User: How can a small helical protein grip a surface that mixes arginines and aspartates with exposed backbone and a few nonpolar side chains? The target is methylated-DNA--protein-cysteine methyltransferase, and the binder is a 63-residue minibinder.

Target sequence: MGSEQLFQAIVRMPVMHVGVRTEADKIVEIRYLDTSTEIIRPKNSLAERAARQLERYAADPDFAFDLPLAEAGSAFQRRVWQAMCRIPRGRTRTYGALAKALGSAPRAVGQACGANPFPLVVPCHRVVGASGIGGFAHHAAGFHVDIKRWLLRHEKAI

Starting binder: MDYAKLSPEEKQAIRREGQRLQREAWDRGDEELTEAFAEAMTRSPDPQVARQAELIERVRRSQ

Structure prediction before any mutation:
Amino acid sequence: MGSEQLFQAIVRMPVMHVGVRTEADKIVEIRYLDTSTEIIRPKNSLAERAARQLERYAADPDFAFDLPLAEAGSAFQRRVWQAMCRIPRGRTRTYGALAKALGSAPRAVGQACGANPFPLVVPCHRVVGASGIGGFAHHAAGFHVDIKRWLLRHEKAI
Amino acid sequence: MDYAKLSPEEKQAIRREGQRLQREAWDRGDEELTEAFAEAMTRSPDPQVARQAELIERVRRSQ
């Protein structure tokens, strides 16, 4: 099943493409895609708004997203995602520190961070491992680590 | 103040100052103020700028 059937826009960004899925008047998913994925021009006005904001963030890491996000996740997942939203541009927090703040464990927090349906807008890239940006899930290299490194450098967090 | 009449550059300046103050609140562990700025930044553009300006003024007055 191809990306064209799922996403209402696929936007070019410096080190990845970004898929945007809309349903009615809400963003229901943002997904990192590799650069081999074909671009999809926005199919509706909300997808167009999202694409424009992604482009503005690529030019300015201080750009503040303003997009209507669908409700998602368990109560615990939403607590983790809210805690990620408190981390400002240019700062990071370890999975361990985030887990302590939430009265939880790093593995559970890491799983919730990975389940984030709205990367960039909900800044999961700002949560890092104690020994490197790849973090708890042992991703020391590869596609997602390269994206995370670019985002953190773009935000001047590293 | 009618924040809708501000130029894009003026709105950007307010946004940047809000982010700077959020980072300072974060660095000193002020969770309440950090949350207030985070919430302000997720609203629609015009209410976002107005709320950020209000928070900036409150920080200035508390110093």

Expert: It has to make up for the water that those polar groups lose on burial. At the start, the binder's first helix lays Trp26 against target Arg86, Ile87, Pro88, Arg91 and Arg93, and pairs Asp27 with target Arg91. Binder Arg15 and Gln19 reach a separate target loop at Ala64 and Asp62, while helix 2 meets target Arg86. All structures and effects on binding here come from computed models of the complex, not from measurement.

User: What does D27W/T34E do to the starting binder?

Expert: It scores far below the start. Tryptophan removes the charge that binder Asp27 offers target Arg91, and glutamate replaces a threonine that only grazes target Arg86. The mutant cannot be placed reliably, so its contacts are unknown, and neither substitution can be blamed alone.

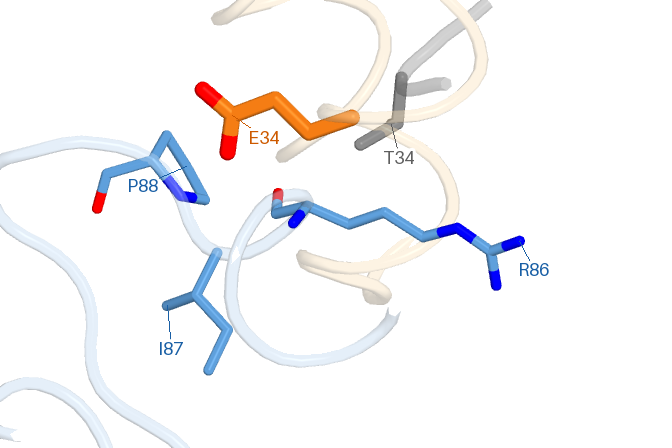
T34E is overlaid on the earlier pose near target Arg86, Ile87 and Pro88, with the old side chain gray, the new one orange and target residues blue. Only one of the repeated predictions is pictured each time, with dashes for its possible hydrogen bonds; only those that persist from model to model count as bonds in the text.

User: And D27E on its own?

Expert: That is a large predicted loss, again without a dependable pose. Glutamate keeps the charge but adds a methylene, which suggests that the salt bridge to target Arg91 depends on aspartate's shorter reach.

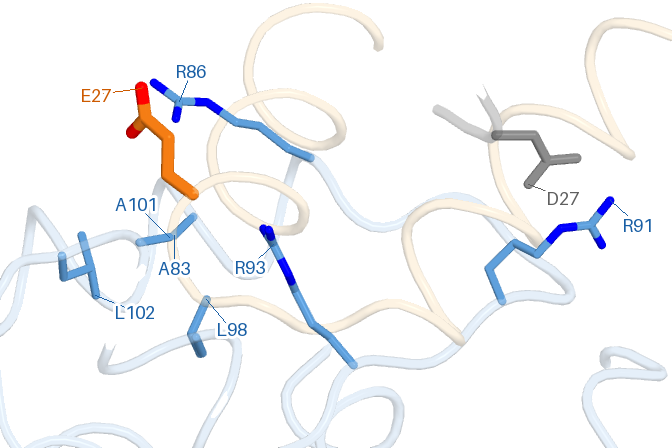
D27E is overlaid on the earlier pose, near target Arg86, Arg91 and Arg93.

User: How does Q22L/A38D fare?

Expert: The calculation disfavors it. Binder Leu22 rests against target Pro88, which glutamine only brushes, and binder Asp38 adds a salt bridge to target Arg86. However, binder Gln19 loses its hydrogen bond to the target's Asp62 backbone, and binder Pro45 leaves target Asp66. The local gains may come at the expense of the other loop.

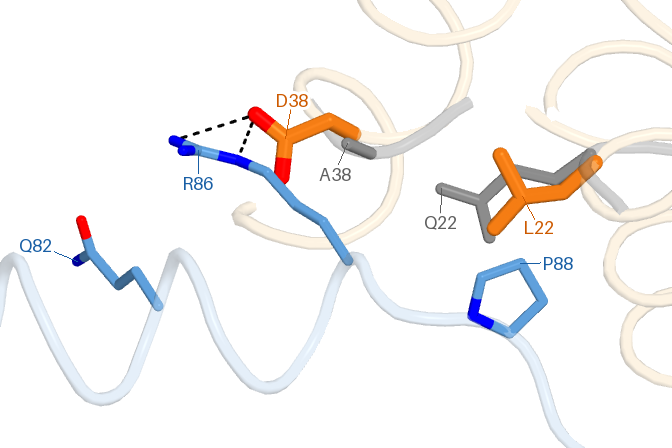
Q22L/A38D appears with target Gln82, Arg86 and Pro88, the old binder overlaid on the new pose.

User: What about A4S?

Expert: It scores about level with the start and is not kept. Neither alanine nor serine at this binder loop position makes a lasting contact with the target.

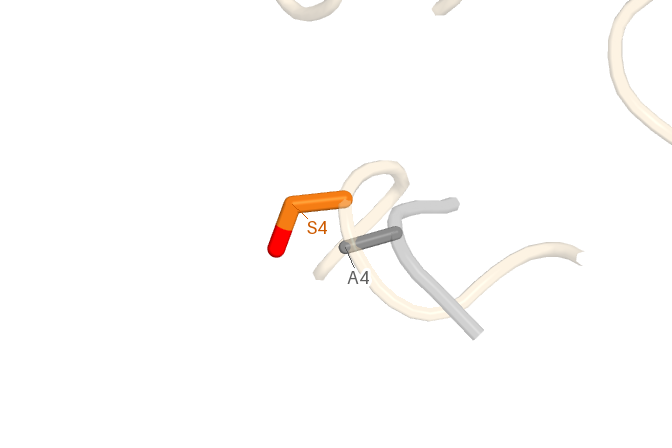
A4S is shown with no target residue near enough to draw.

User: What happens with T42D?

Expert: It is computed to be unfavorable. Binder Thr42, in helix 2, has no consistent partner, and aspartate just reaches target Gln82, while binder Trp26 loses its packing against target Arg86. An unpaired charge at the interface may be a poor trade for that contact.

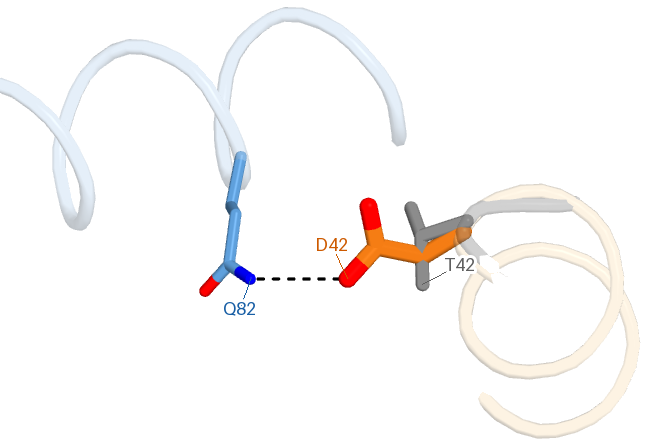
T42D is shown beside target Gln82, the old binder overlaid on the new pose.

User: And M41K?

Expert: This is a large predicted gain, and the mutant becomes the running best. Binder Lys41 only skims target Cys85, where methionine has no stable contact, but its helix 2 neighbors engage: Glu35 hydrogen-bonds to target Gln82, Thr42 packs against that same residue, and Ala38 meets target Cys85. Some packing against target Arg89, Arg86 and Asp66 is lost. The benefit seems indirect, perhaps from a reseating of helix 2.

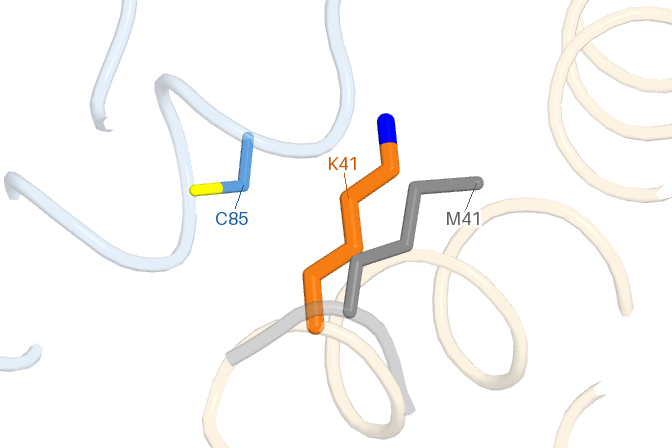
M41K is shown beside target Cys85, the old binder overlaid on the new pose.

User: What does K11N/E35L do on that background?

Expert: It scores below the running best. Binder position 11 stays at the fringe of target Asp66 either way. Binder Leu35 lies against target Arg86 but cannot make glutamate's salt bridge to it or its hydrogen bond to target Gln82. Binder Arg15, Thr42 and Pro45 also lose packing. The missing polar contacts are a plausible cause, though K11N may contribute.

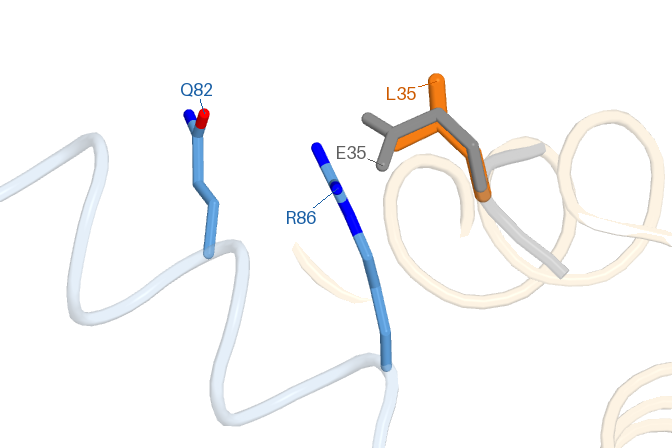
E35L is shown with target Gln82 and Arg86.

User: How about A38G/S62A?

Expert: The calculation favors it, and both substitutions are carried forward. Binder Ala38 packs against target Cys85 and Arg86, whereas glycine hardly reaches them. Binder Glu35 replaces Thr34 in packing against target Arg86 and loses its bond to target Gln82. Binder position 62 stays off the interface. Glycine usually destabilizes a helix but might relieve crowding here, although its effect cannot be separated from that of S62A.

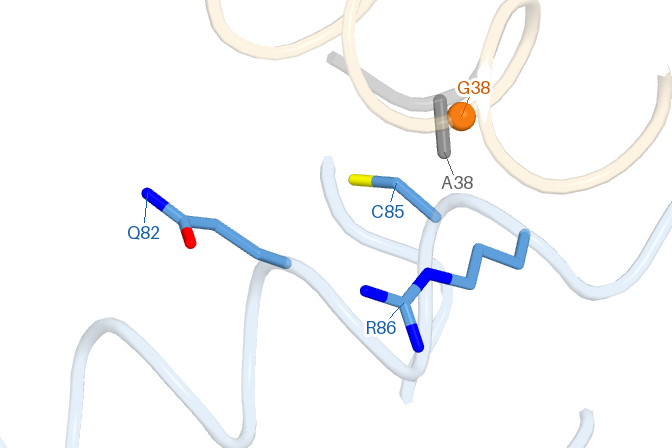
A38G is shown with target Gln82, Cys85 and Arg86.

User: What comes of R16F/K41A?

Expert: A large predicted loss. In the running best, binder Arg16 forms a salt bridge with target Asp60 and a hydrogen bond to the target's Asp62 backbone. Phenylalanine keeps only the packing against Asp62, and binder Arg15 and Gln19 lose their bonds to the target backbone too. Binder Ala41 removes a like-charge approach to target Arg126 and makes only a glancing contact with target Cys85. The acidic loop probably needs a polar partner, but losing Lys41 may also matter.

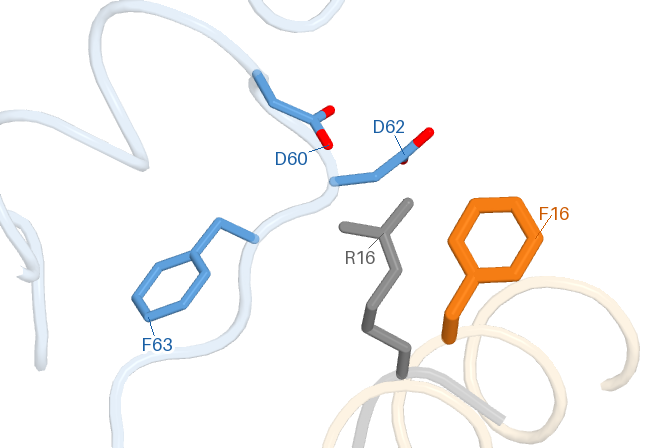
R16F is shown with target Asp60, Asp62 and Phe63.

User: What does Q22N do?

Expert: The prediction is essentially unchanged, so the running best stands. Binder Gln22 hydrogen-bonds to the backbone of target Cys85 and Arg86. The shorter asparagine holds only Arg86, while binder Lys41 takes up the Cys85 backbone, which may compensate.

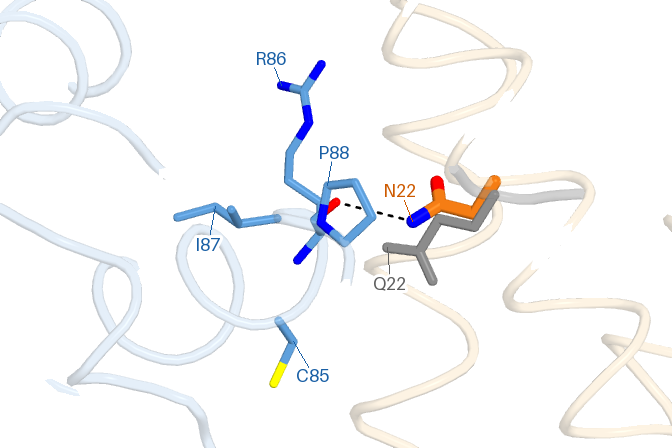
Q22N is shown with target Cys85, Arg86, Ile87 and Pro88.

User: And Q22N/Q52A?

Expert: This pair scores above the running best and replaces it. Binder Asn22 again keeps just the bond to the target's Arg86 backbone. Binder Thr34 gains a hydrogen bond to that arginine as binder Glu35 loses its salt bridge. Since Q22N alone is neutral, the comparison points to Q52A, at least alongside Asn22. Position 52 has no regular target contact before or after, so the contacts leave the gain unexplained; alanine may stabilize helix 3.

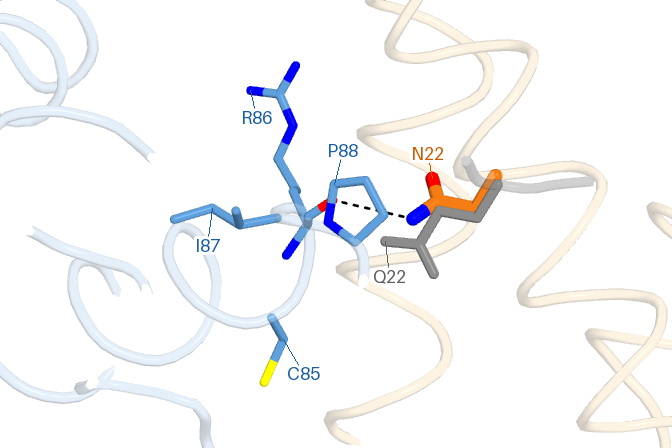
Q22N in the double mutant is shown with target Cys85, Arg86, Ile87 and Pro88.

User: How does E31D compare?

Expert: It scores about the same and is not carried forward. Binder Asp31 forms a salt bridge with target Arg86, which glutamate only grazes, and binder Arg23 gains packing against target Arg89. The new ion pair may do little more than repay the cost of displacing water.

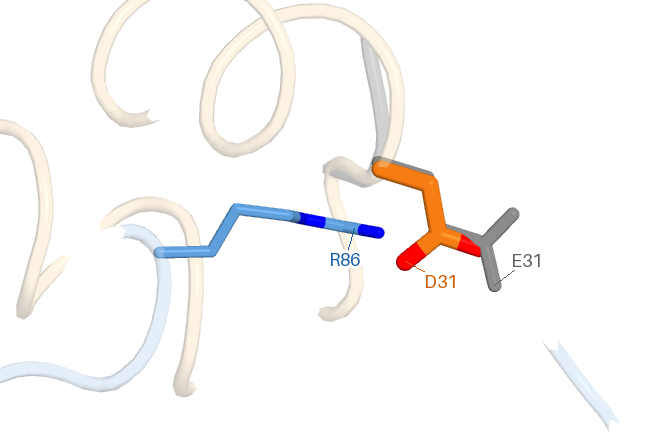
E31D is shown beside target Arg86.

User: What about R23E/T34V?

Expert: It is strongly disfavored by the calculation. Binder Arg23 lies against target Pro88 and Arg91 despite the nearby positive charges. Glutamate gains a salt bridge to target Arg89, but gives up the Arg91 packing and approaches the like charge of target Asp62. Binder Val34 trades threonine's hydrogen bond to target Arg86 for nonpolar contact. Either substitution could be responsible.

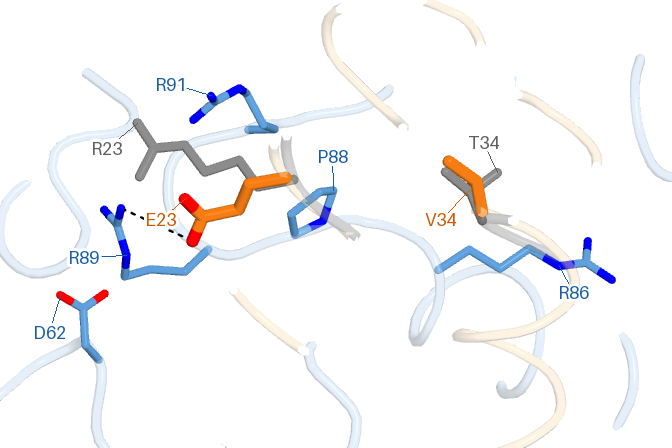
R23E/T34V is shown with target Asp62, Arg86, Pro88, Arg89 and Arg91.

User: And Q12I?

Expert: That mutant scores far below the running best. Binder Gln12 packs against target Phe63 and Ala64 and hydrogen-bonds to the Ala64 backbone. Isoleucine retains only the Phe63 contact, suggesting that this spot needs a polar group able to reach the backbone.

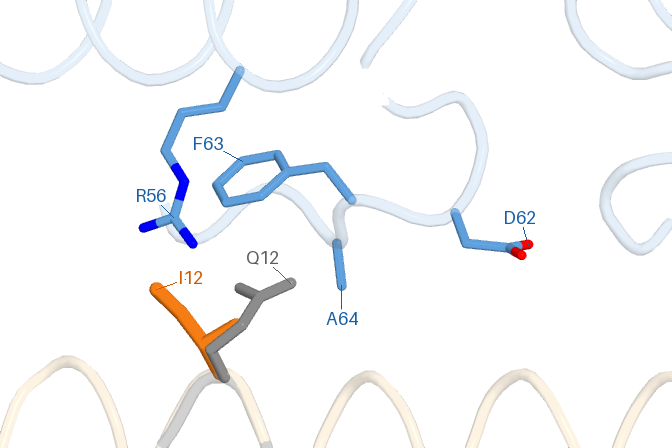
Q12I is shown with target Arg56, Asp62, Phe63 and Ala64.

User: What is the effect of W26E?

Expert: It is computed to be highly unfavorable, and no trustworthy pose emerges. Binder Trp26 spreads its ring across target Ile87, Pro88 and the surrounding arginines. Glutamate complements their charge but presumably cannot replace that broad, flat surface.

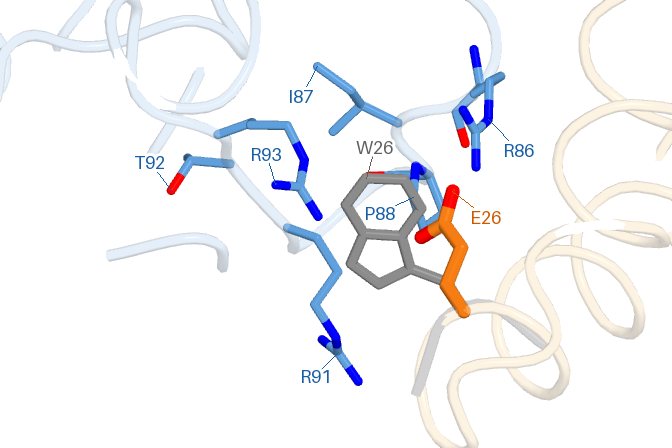
W26E is overlaid on the earlier pose, among target Arg86, Ile87, Pro88, Arg91 and Arg93.

User: How does Q12N/G38V fare?

Expert: It brings a large predicted loss. The pose shifts, binder Asn12 loses glutamine's hold on target Phe63 and Ala64, and binder Arg15 loses contacts with target Ala64, Phe65 and Asp66. Binder Val38 presses against target Arg86, and binder Glu35 regains its salt bridge there. Asparagine may be too short, valine too bulky, or both.

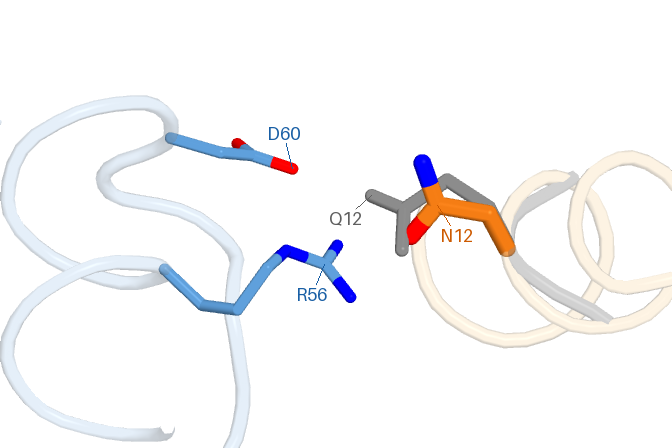
Q12N is shown with target Arg56 and Asp60, the old binder overlaid on the new pose.

User: Which design is best overall?

Expert: The one carrying Q22N/A38G/M41K/Q52A/S62A, which scores far above the start and has a confidently predicted interface.

Its sequence: MDYAKLSPEEKQAIRREGQRLNREAWDRGDEELTEAFGEAKTRSPDPQVARAAELIERVRRAQ

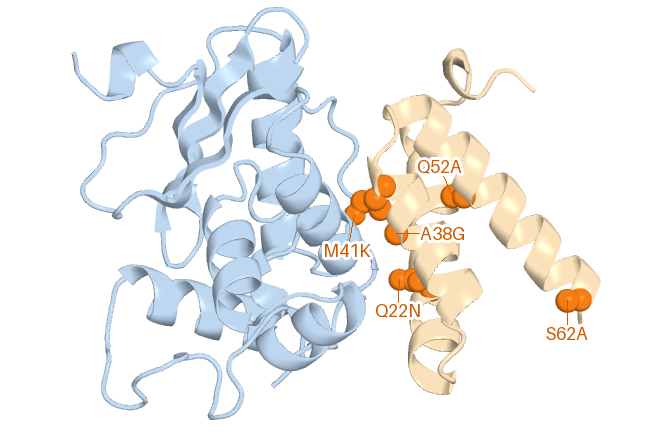
The whole final complex shows the target in pale blue and the binder in pale orange, with side chains that differ from the start as orange spheres.

User: So what does this target want from a binder?

Expert: The predictions favor a first helix that holds two patches. The arginine-rich loop takes a broad aromatic ring at binder position 26 and a short acid at 27, paired with target Arg91. Binder Arg23 packs alongside, and an amide at 22 bonds to the target backbone. The acidic loop takes long polar side chains: binder Gln12, Arg15, Arg16 and Gln19 all bond to its backbone, and the arginines pair with target Asp66 and Asp60.

On binder helix 2, the calculation favors lysine over methionine at 41. Paired substitutions suggest, less firmly, a minimal residue at 38 and polar ones at 34 and 35. Away from the interface, alanine at 52 appears helpful.

The predictions argue against replacing binder Trp26 with an acid, lengthening Asp27, putting aspartate at 42, or swapping the backbone-binding side chains for hydrophobic ones. An added salt bridge is not enough to expect tighter binding, especially when existing contacts are lost with it.